Reading the interface between a nanobody and an Impact domain

The surface this nanobody covers lies on the Impact N-terminal domain-containing protein from Bacillota. It combines strands bearing aliphatic and aromatic side chains, a helix with amide and acidic groups, and an adjoining loop.

Target sequence: MKLIKTNTIEIKKSKFLAYNYTITSQDEVKEILQNLKDEHKKARHIVYAYKLPNTAGKSDDKEPRGTAGLPLYNILELNNKENTLLVVVRYFGGTKLGAGPLTRAYKNAGISVLN

Starting nanobody: EVQLLESGGGLVQAGDSLRLSCAASGRNLIILYMGWFRQAPGKEREFVAAIRVILDDTYYADSVKGRFTISRDNAKNTVYLQMNSLKPEDTAIYYCAARVEPRRRFSLSQDAFDYWGQGTQVTVSS

The two are predicted to dock like this:
């Protein structure tokens, strides 16, 4: 497993920390997610999507359904990414985002680490 | 890649103050921690101070608590070490360090830091 690129975006004082990993197995996904959970114990959400040759997965991690994991997964699909895990760690800033802005925040965070 | 550039070292008298700076550069960075280590002649590199960037938590070695303060410029990836009441035993090369890689266990050992500056000399004479 290898960390490829990271970035932070801030929207209404919420911080979205994006991570792009190269992965070879679901075991590496589990290890990376545990590392991020332990590093970011104070974060509100740890959202992800991944693709491997024979499997894929995503999670909203308590965000509203379809607002977080799905945008990340669509990025992987639209850019033909394989062996890739995107994770976005969110620290809540005190101001609620509506579903539209939230979906765009996760999408923009994910896109920012593709290049 | 993160590049770290220290500045502010020099020769001072015991009791004086110095302020070290460390600027981080590099593309598309999440820096989790920035901190300072020091190495005196003939000794191992030791932890001095660190700041957790996202939460602004600060950490200090016992030998510098109350004398040294780590801080960060919110607009830049720059950290400062304000060193007050300097003693001859503070004489060392001071290294800036940064952690980017998420880790399962909290640690401020040198192994927990991924990038290092070249160091700046601080000399405190009697």

Nothing here is measured in a lab; the structures and the effects of mutations are all computed predictions. Numbering runs sequentially along each chain, without an antibody scheme.

Initially, the binder's CDR1 lies against the target strands around T6, CDR2 reaches target Y91, and CDR3 meets the target helix from Q34 to E39. Each step mutates the baseline, the best design so far, and is compared with it.

Problem: Rate D111G as a change to binding.

Solution: Neutral, most likely. This CDR3 position makes no lasting contact with the target as either aspartate or glycine, so its charge appears dispensable. The baseline stays.

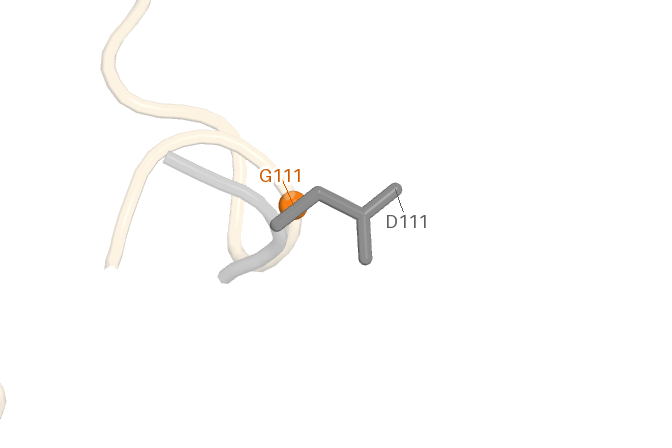
D111G, with no target residue near enough to draw; close-ups show old side chains in gray, new ones in orange and target residues in blue. In every panel, a dashed line is a polar contact in that particular model; the text goes by what most predictions agree on, which may be fewer bonds.

Problem: Characterise the binding outcome of P102V+R103N.

Solution: Greatly impaired binding is predicted. In the baseline's CDR3, P102 nestles against target Y19, N35, L36 and E39, while the R103 backbone hydrogen-bonds to E39. The variant cannot be placed reliably. Proline may supply both a snug fit and loop rigidity, but the two mutations cannot be judged separately.

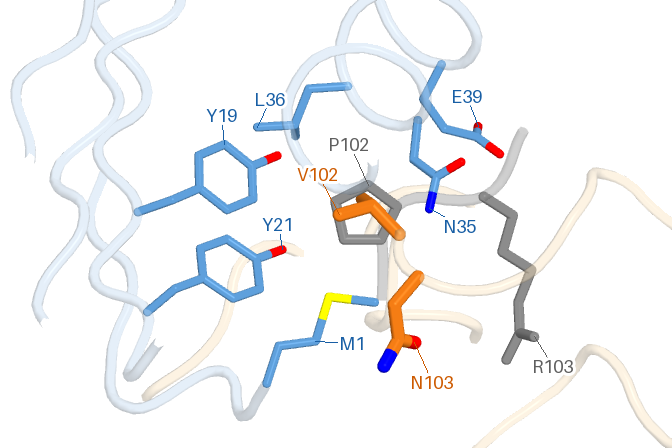
P102V+R103N with target Y19, N35, L36 and E39.

Problem: Does P102R+R104K make the nanobody bind better?

Solution: No, it is expected to bind far worse, and its position becomes uncertain. Besides replacing proline with a long, charged residue, this removes the arginine that rests on target Q34 and D38 and hydrogen-bonds to N35. Lysine preserves that charge but lacks arginine's flat guanidinium group.

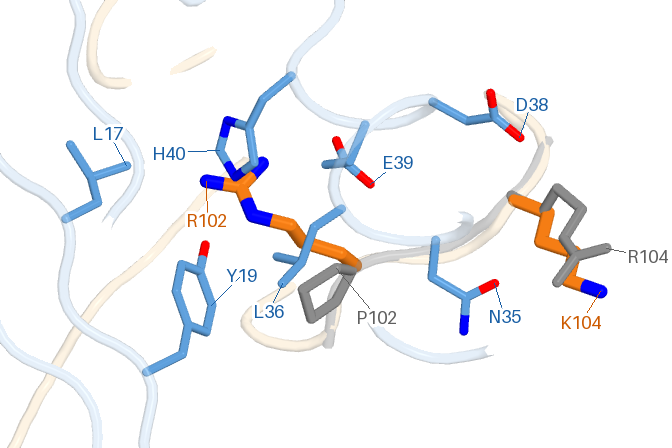
P102R+R104K laid onto the earlier pose, with target Y19, N35, D38 and E39.

Problem: Might V100L be expected to bind more poorly?

Solution: Yes, much poorer binding is expected. V100 in CDR3 only grazes target L3, and leucine finds no steady contact. Binder R104 also loses its hydrogen bond to target N35. The larger side chain may disturb the loop, though the contacts alone do not explain so large a drop.

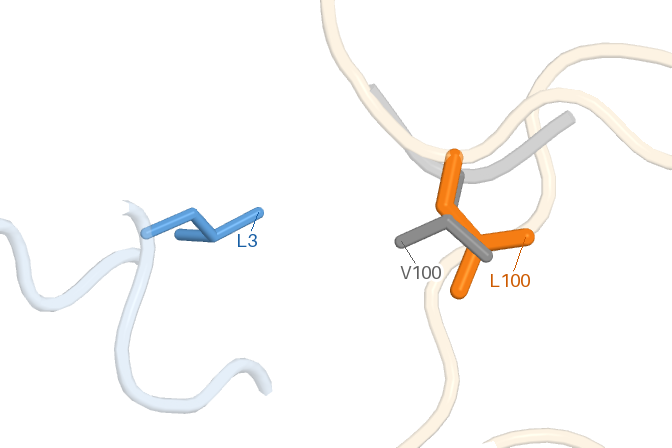
V100L with target L3.

Problem: How would you rate I30K+R103Q for binding?

Solution: Very harmful, according to the prediction, which finds no dependable arrangement. I30 in CDR1 lies against target T6, N7, L17 and Y19, and its backbone hydrogen-bonds to T6. Lysine's charge probably suits this partly hydrophobic patch poorly, although the CDR3 mutation may contribute.

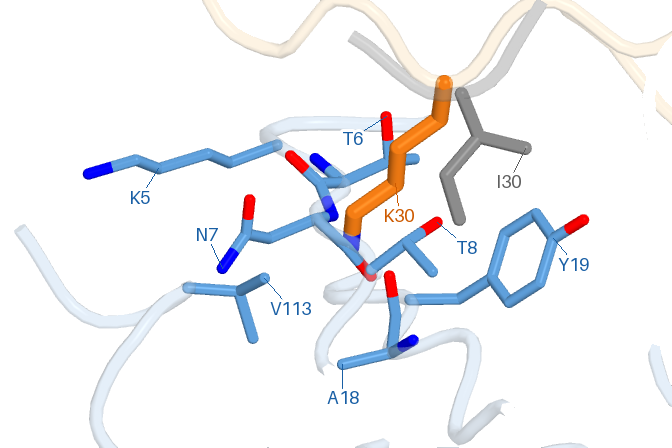
I30K laid onto the earlier pose, with target T6, N7 and Y19.

Problem: What is the binding outcome of L29T+R105G?

Solution: Improved binding is predicted, and this becomes the baseline. Position 29 in CDR1 brushes target T6 before and after. In CDR3, R105 has no stable contact, while glycine lightly meets target D38. These contacts explain little; either mutation might help its loop settle. In this baseline, binder R103 and R104 remain by the helix without their earlier hydrogen bonds.

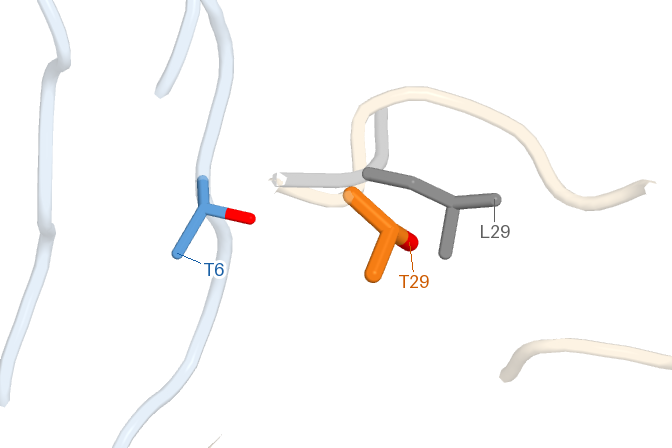
L29T with target T6.

Problem: Does P102D+R104Y strengthen binding?

Solution: No, predicted binding falls sharply, leaving no trustworthy placement. Aspartate brings a negative charge to where proline meets target Y19, L36 and the acidic E39, plausibly a poor match. Tyrosine simultaneously replaces the arginine lying along target Q34, N35 and D38, so the blame may be shared.

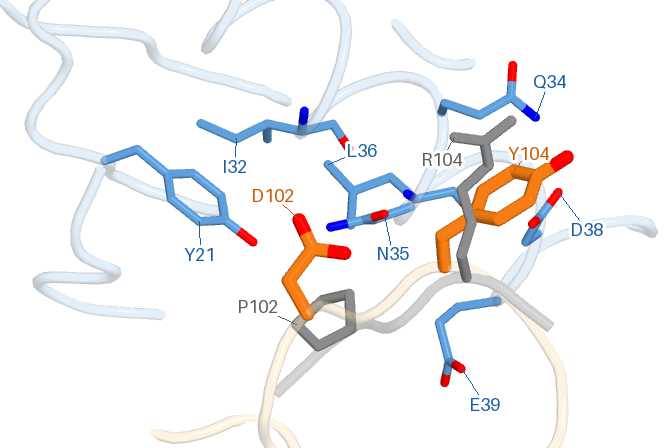
P102D+R104Y laid onto the earlier pose, with target Q34, N35, L36, D38 and E39.

Problem: Might T29L+R52K bind more weakly?

Solution: Yes, weaker binding is expected. The restored leucine only skims target L3 and T6. In CDR2, R52 hardly reaches target E39, whereas lysine hydrogen-bonds to its backbone. A new bond therefore does not guarantee a better design, and the contacts leave the decline unexplained.

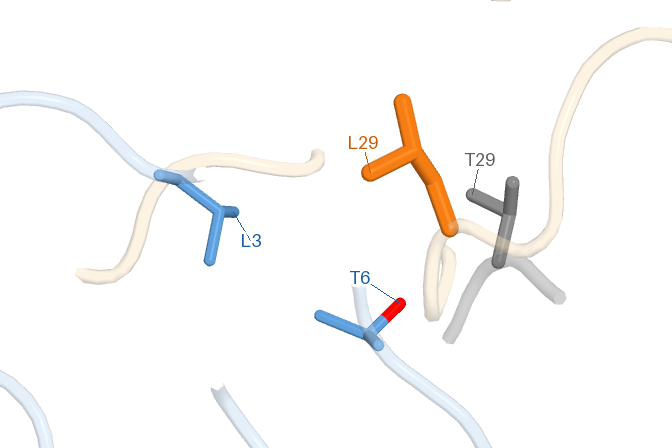
T29L with target L3 and T6.

Problem: Rate the effect of P102K+R103Q on binding.

Solution: Severely harmful, most likely, with no clear binding orientation. Binder R103 makes only glancing contact with target N35, D38 and E39, while P102 fits closely between target Y19 and the helix. Losing proline is thus the likelier cause, though this pair does not isolate it.

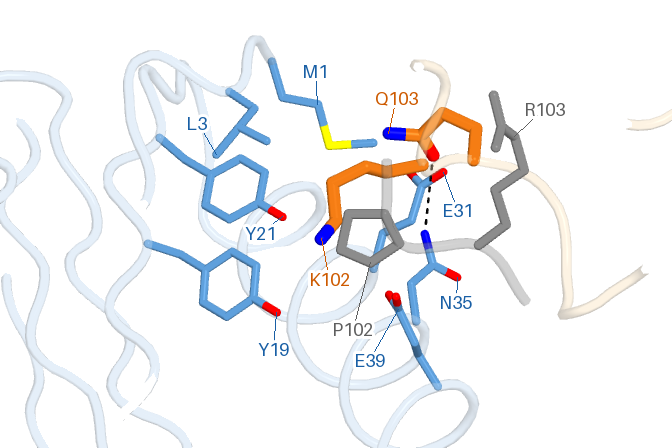
P102K+R103Q with target Y19, N35 and E39.

Problem: Characterise binding after L55D+R104D.

Solution: It is predicted to be greatly impaired, and the complex is no longer well defined. L55 in CDR2 normally leans on target K42 and Y91, and binder R104 lies against target D38. Aspartates would remove hydrophobic packing at the first site and could repel the acid at the second.

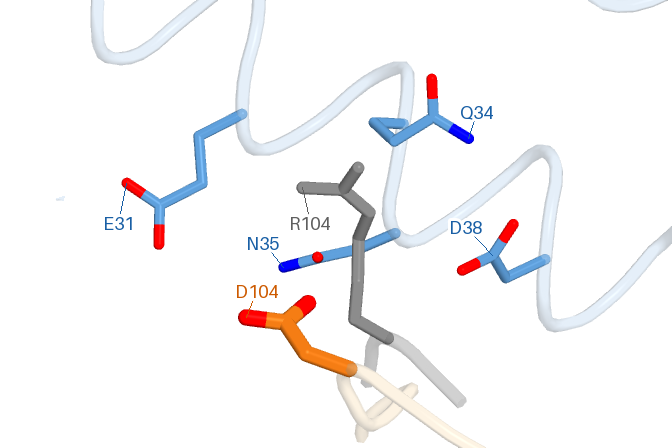
R104D laid onto the earlier pose, with target E31, Q34, N35 and D38.

Problem: Does I54N+R104Y make the nanobody bind better?

Solution: No, it is modelled as binding worse. I54 in CDR2 contacts target K15, L17 and Y91, but polar asparagine keeps only Y91. Binder Y104 still lies on target Q34 and D38, with its backbone hydrogen-bonded to N35, while binder P102 loses its packing against E39. Reduced packing is a plausible cause. Tyrosine can evidently be accommodated at 104, which casts more suspicion on P102D in the earlier pair.

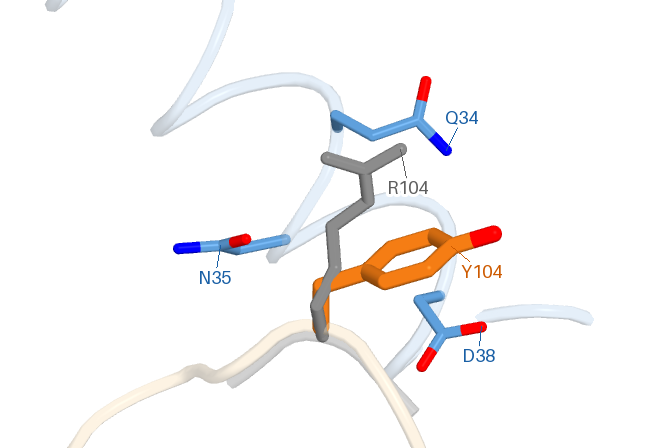
R104Y with target Q34, N35 and D38.

Problem: Might N28M+R99L be expected to bind more poorly?

Solution: No; predicted binding is similar, and the baseline stays. In CDR1, N28 rests on target K5 and hydrogen-bonds to T6 through its backbone; methionine instead spreads over L3, I4 and K5. Binder T29 takes up hydrogen bonding to T6, and binder R27 approaches the similarly charged K5.

In CDR3, R99L removes a salt bridge to target E39, and packing elsewhere against target L17, D38 and E39 diminishes. The gains and losses may cancel.

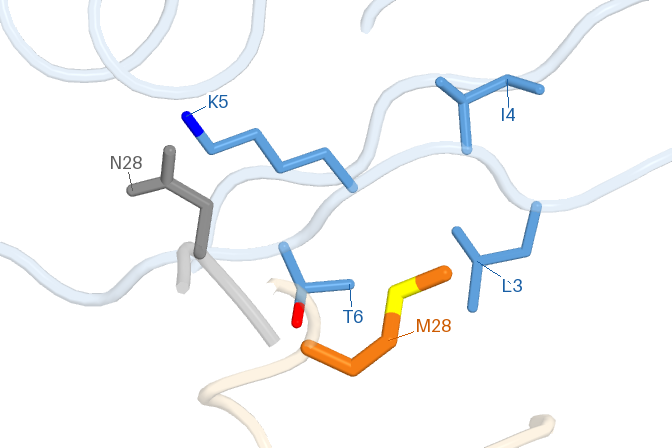
N28M, with the old binder laid onto the new pose, beside target L3, I4, K5 and T6.

Problem: Rate I54L+R99H as a change to binding.

Solution: Harmful, most likely. Leucine leaves target K15 and Y91 for T6, N7 and Y19, retaining L17 and bonding through its backbone to T8. Histidine loses the salt bridge to target E39. Although binder R52 gains a hydrogen bond to the E39 backbone, binder I30, E101 and P102 lose packing against target N7, L3 and N35, respectively. This suggests a shifted, less favorable fit.

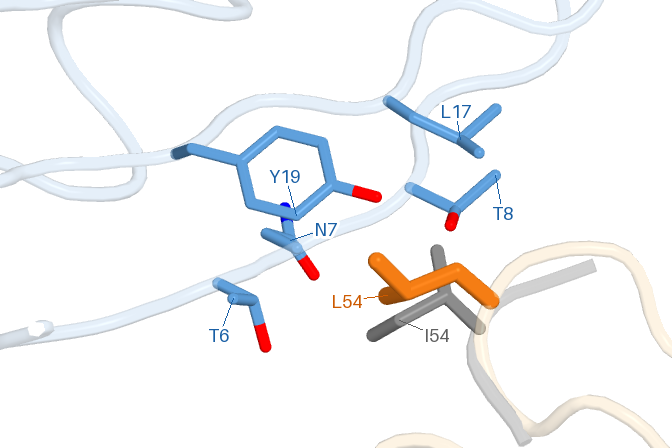
I54L, with the old binder laid onto the new pose, beside target T6, N7, T8, L17 and Y19.

Problem: What binding outcome follows R103Y+R104L?

Solution: Heavily impaired binding is predicted, without a credible docking position. The baseline's R103 brushes the target helix, and R104 lies along Q34, N35 and D38. Removing both positive charges may spoil the electrostatic match to target D38 and E39.

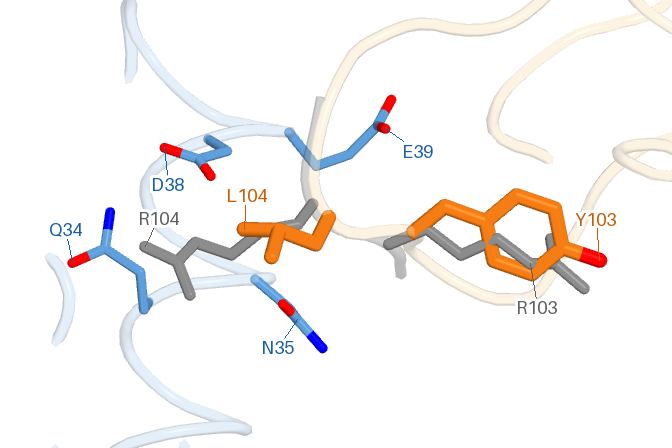
R103Y+R104L with target Q34, N35, D38 and E39.

Problem: Does N28S+E101I strengthen binding?

Solution: Yes, predicted binding goes up, and both mutations join the baseline. Serine hydrogen-bonds to target N7, replacing asparagine's contacts with K5 and T6. In CDR3, E101 rests on target L3, whereas isoleucine just reaches E39. The new bond could help, as could removing a negative charge near the acidic helix.

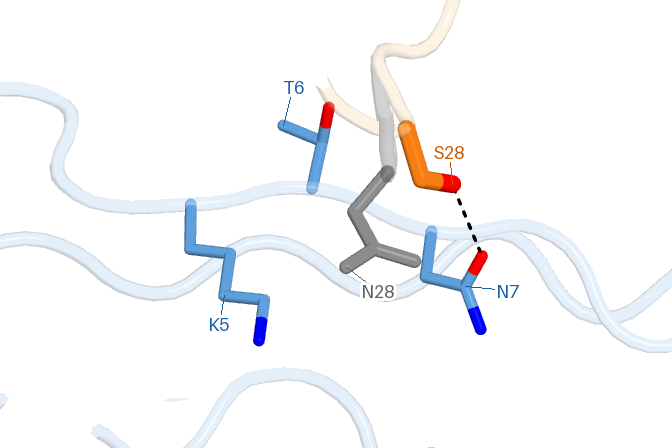
N28S with target K5, T6 and N7.

Problem: Might Y33F bind more weakly?

Solution: No; it is expected to bind better and becomes the baseline. Either ring at this CDR1 position only grazes target E39. Elsewhere, the backbone of binder R104 gains a hydrogen bond to target N35, and binder I54 loses its packing against L17. Removing the hydroxyl may help indirectly, by adjusting how the loops sit.

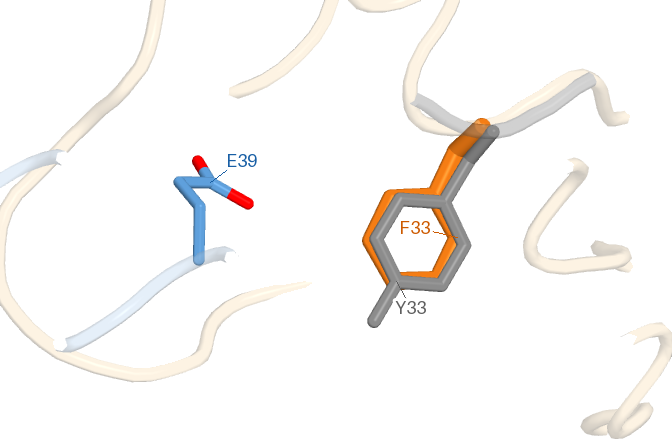
Y33F with target E39.

Problem: How would you rate L32Y for binding?

Solution: Very harmful, most likely. L32 in CDR1 sits against target E39, and the tyrosine variant has no convincing placement. Its larger, rigid ring may not fit beside the helix.

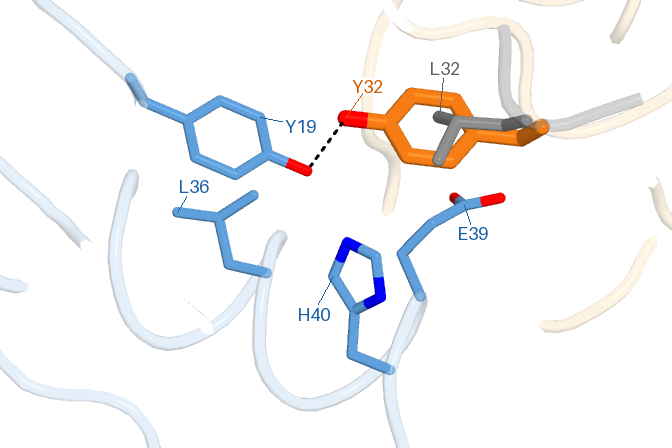
L32Y with target Y19, L36, E39 and H40.

The best design overall carries N28S+L29T+Y33F+E101I+R105G. It is predicted to bind far better than the start, with a confidently modelled interface.

Final nanobody: EVQLLESGGGLVQAGDSLRLSCAASGRSTIILFMGWFRQAPGKEREFVAAIRVILDDTYYADSVKGRFTISRDNAKNTVYLQMNSLKPEDTAIYYCAARVIPRRGFSLSQDAFDYWGQGTQVTVSS

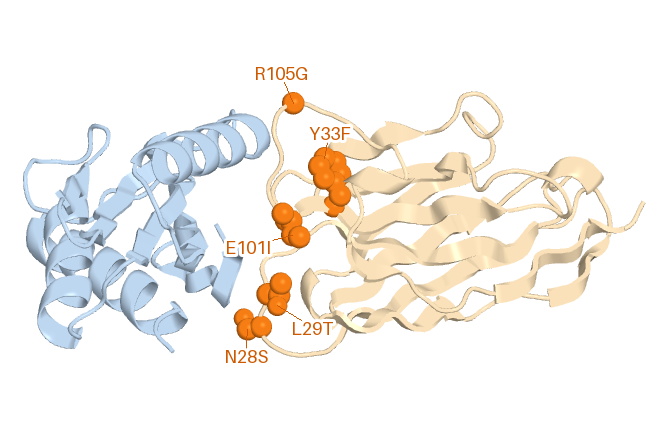
The final complex, with the target pale blue, the binder pale orange and side chains that differ from the start as orange spheres.

Against this target, the predictions favor a binder with nonpolar, nonaromatic side chains at the main packing sites: I30 against target L17 and Y19, L32 against E39, I54 and L55 around Y91, and P102 between Y19 and the helix. They also favor positive charge near target D38 and E39, supplied by binder R99, R103 and R104, although the R99 salt bridge appears dispensable alongside N28M.

Around that core, they favor small polar residues at binder positions 28 and 29, phenylalanine at 33, isoleucine at 101 and glycine at 105, whose backbone hydrogen-bonds to target D38 in the final design. Only Y33F earns individual credit, since the others arrive in pairs.

The clearest changes to avoid are the enlargements L32Y and V100L. On the evidence of paired mutations, the predictions also disfavor replacing P102 or I54, putting charge at binder positions 30 or 55, and removing the arginines at 103 and 104 together.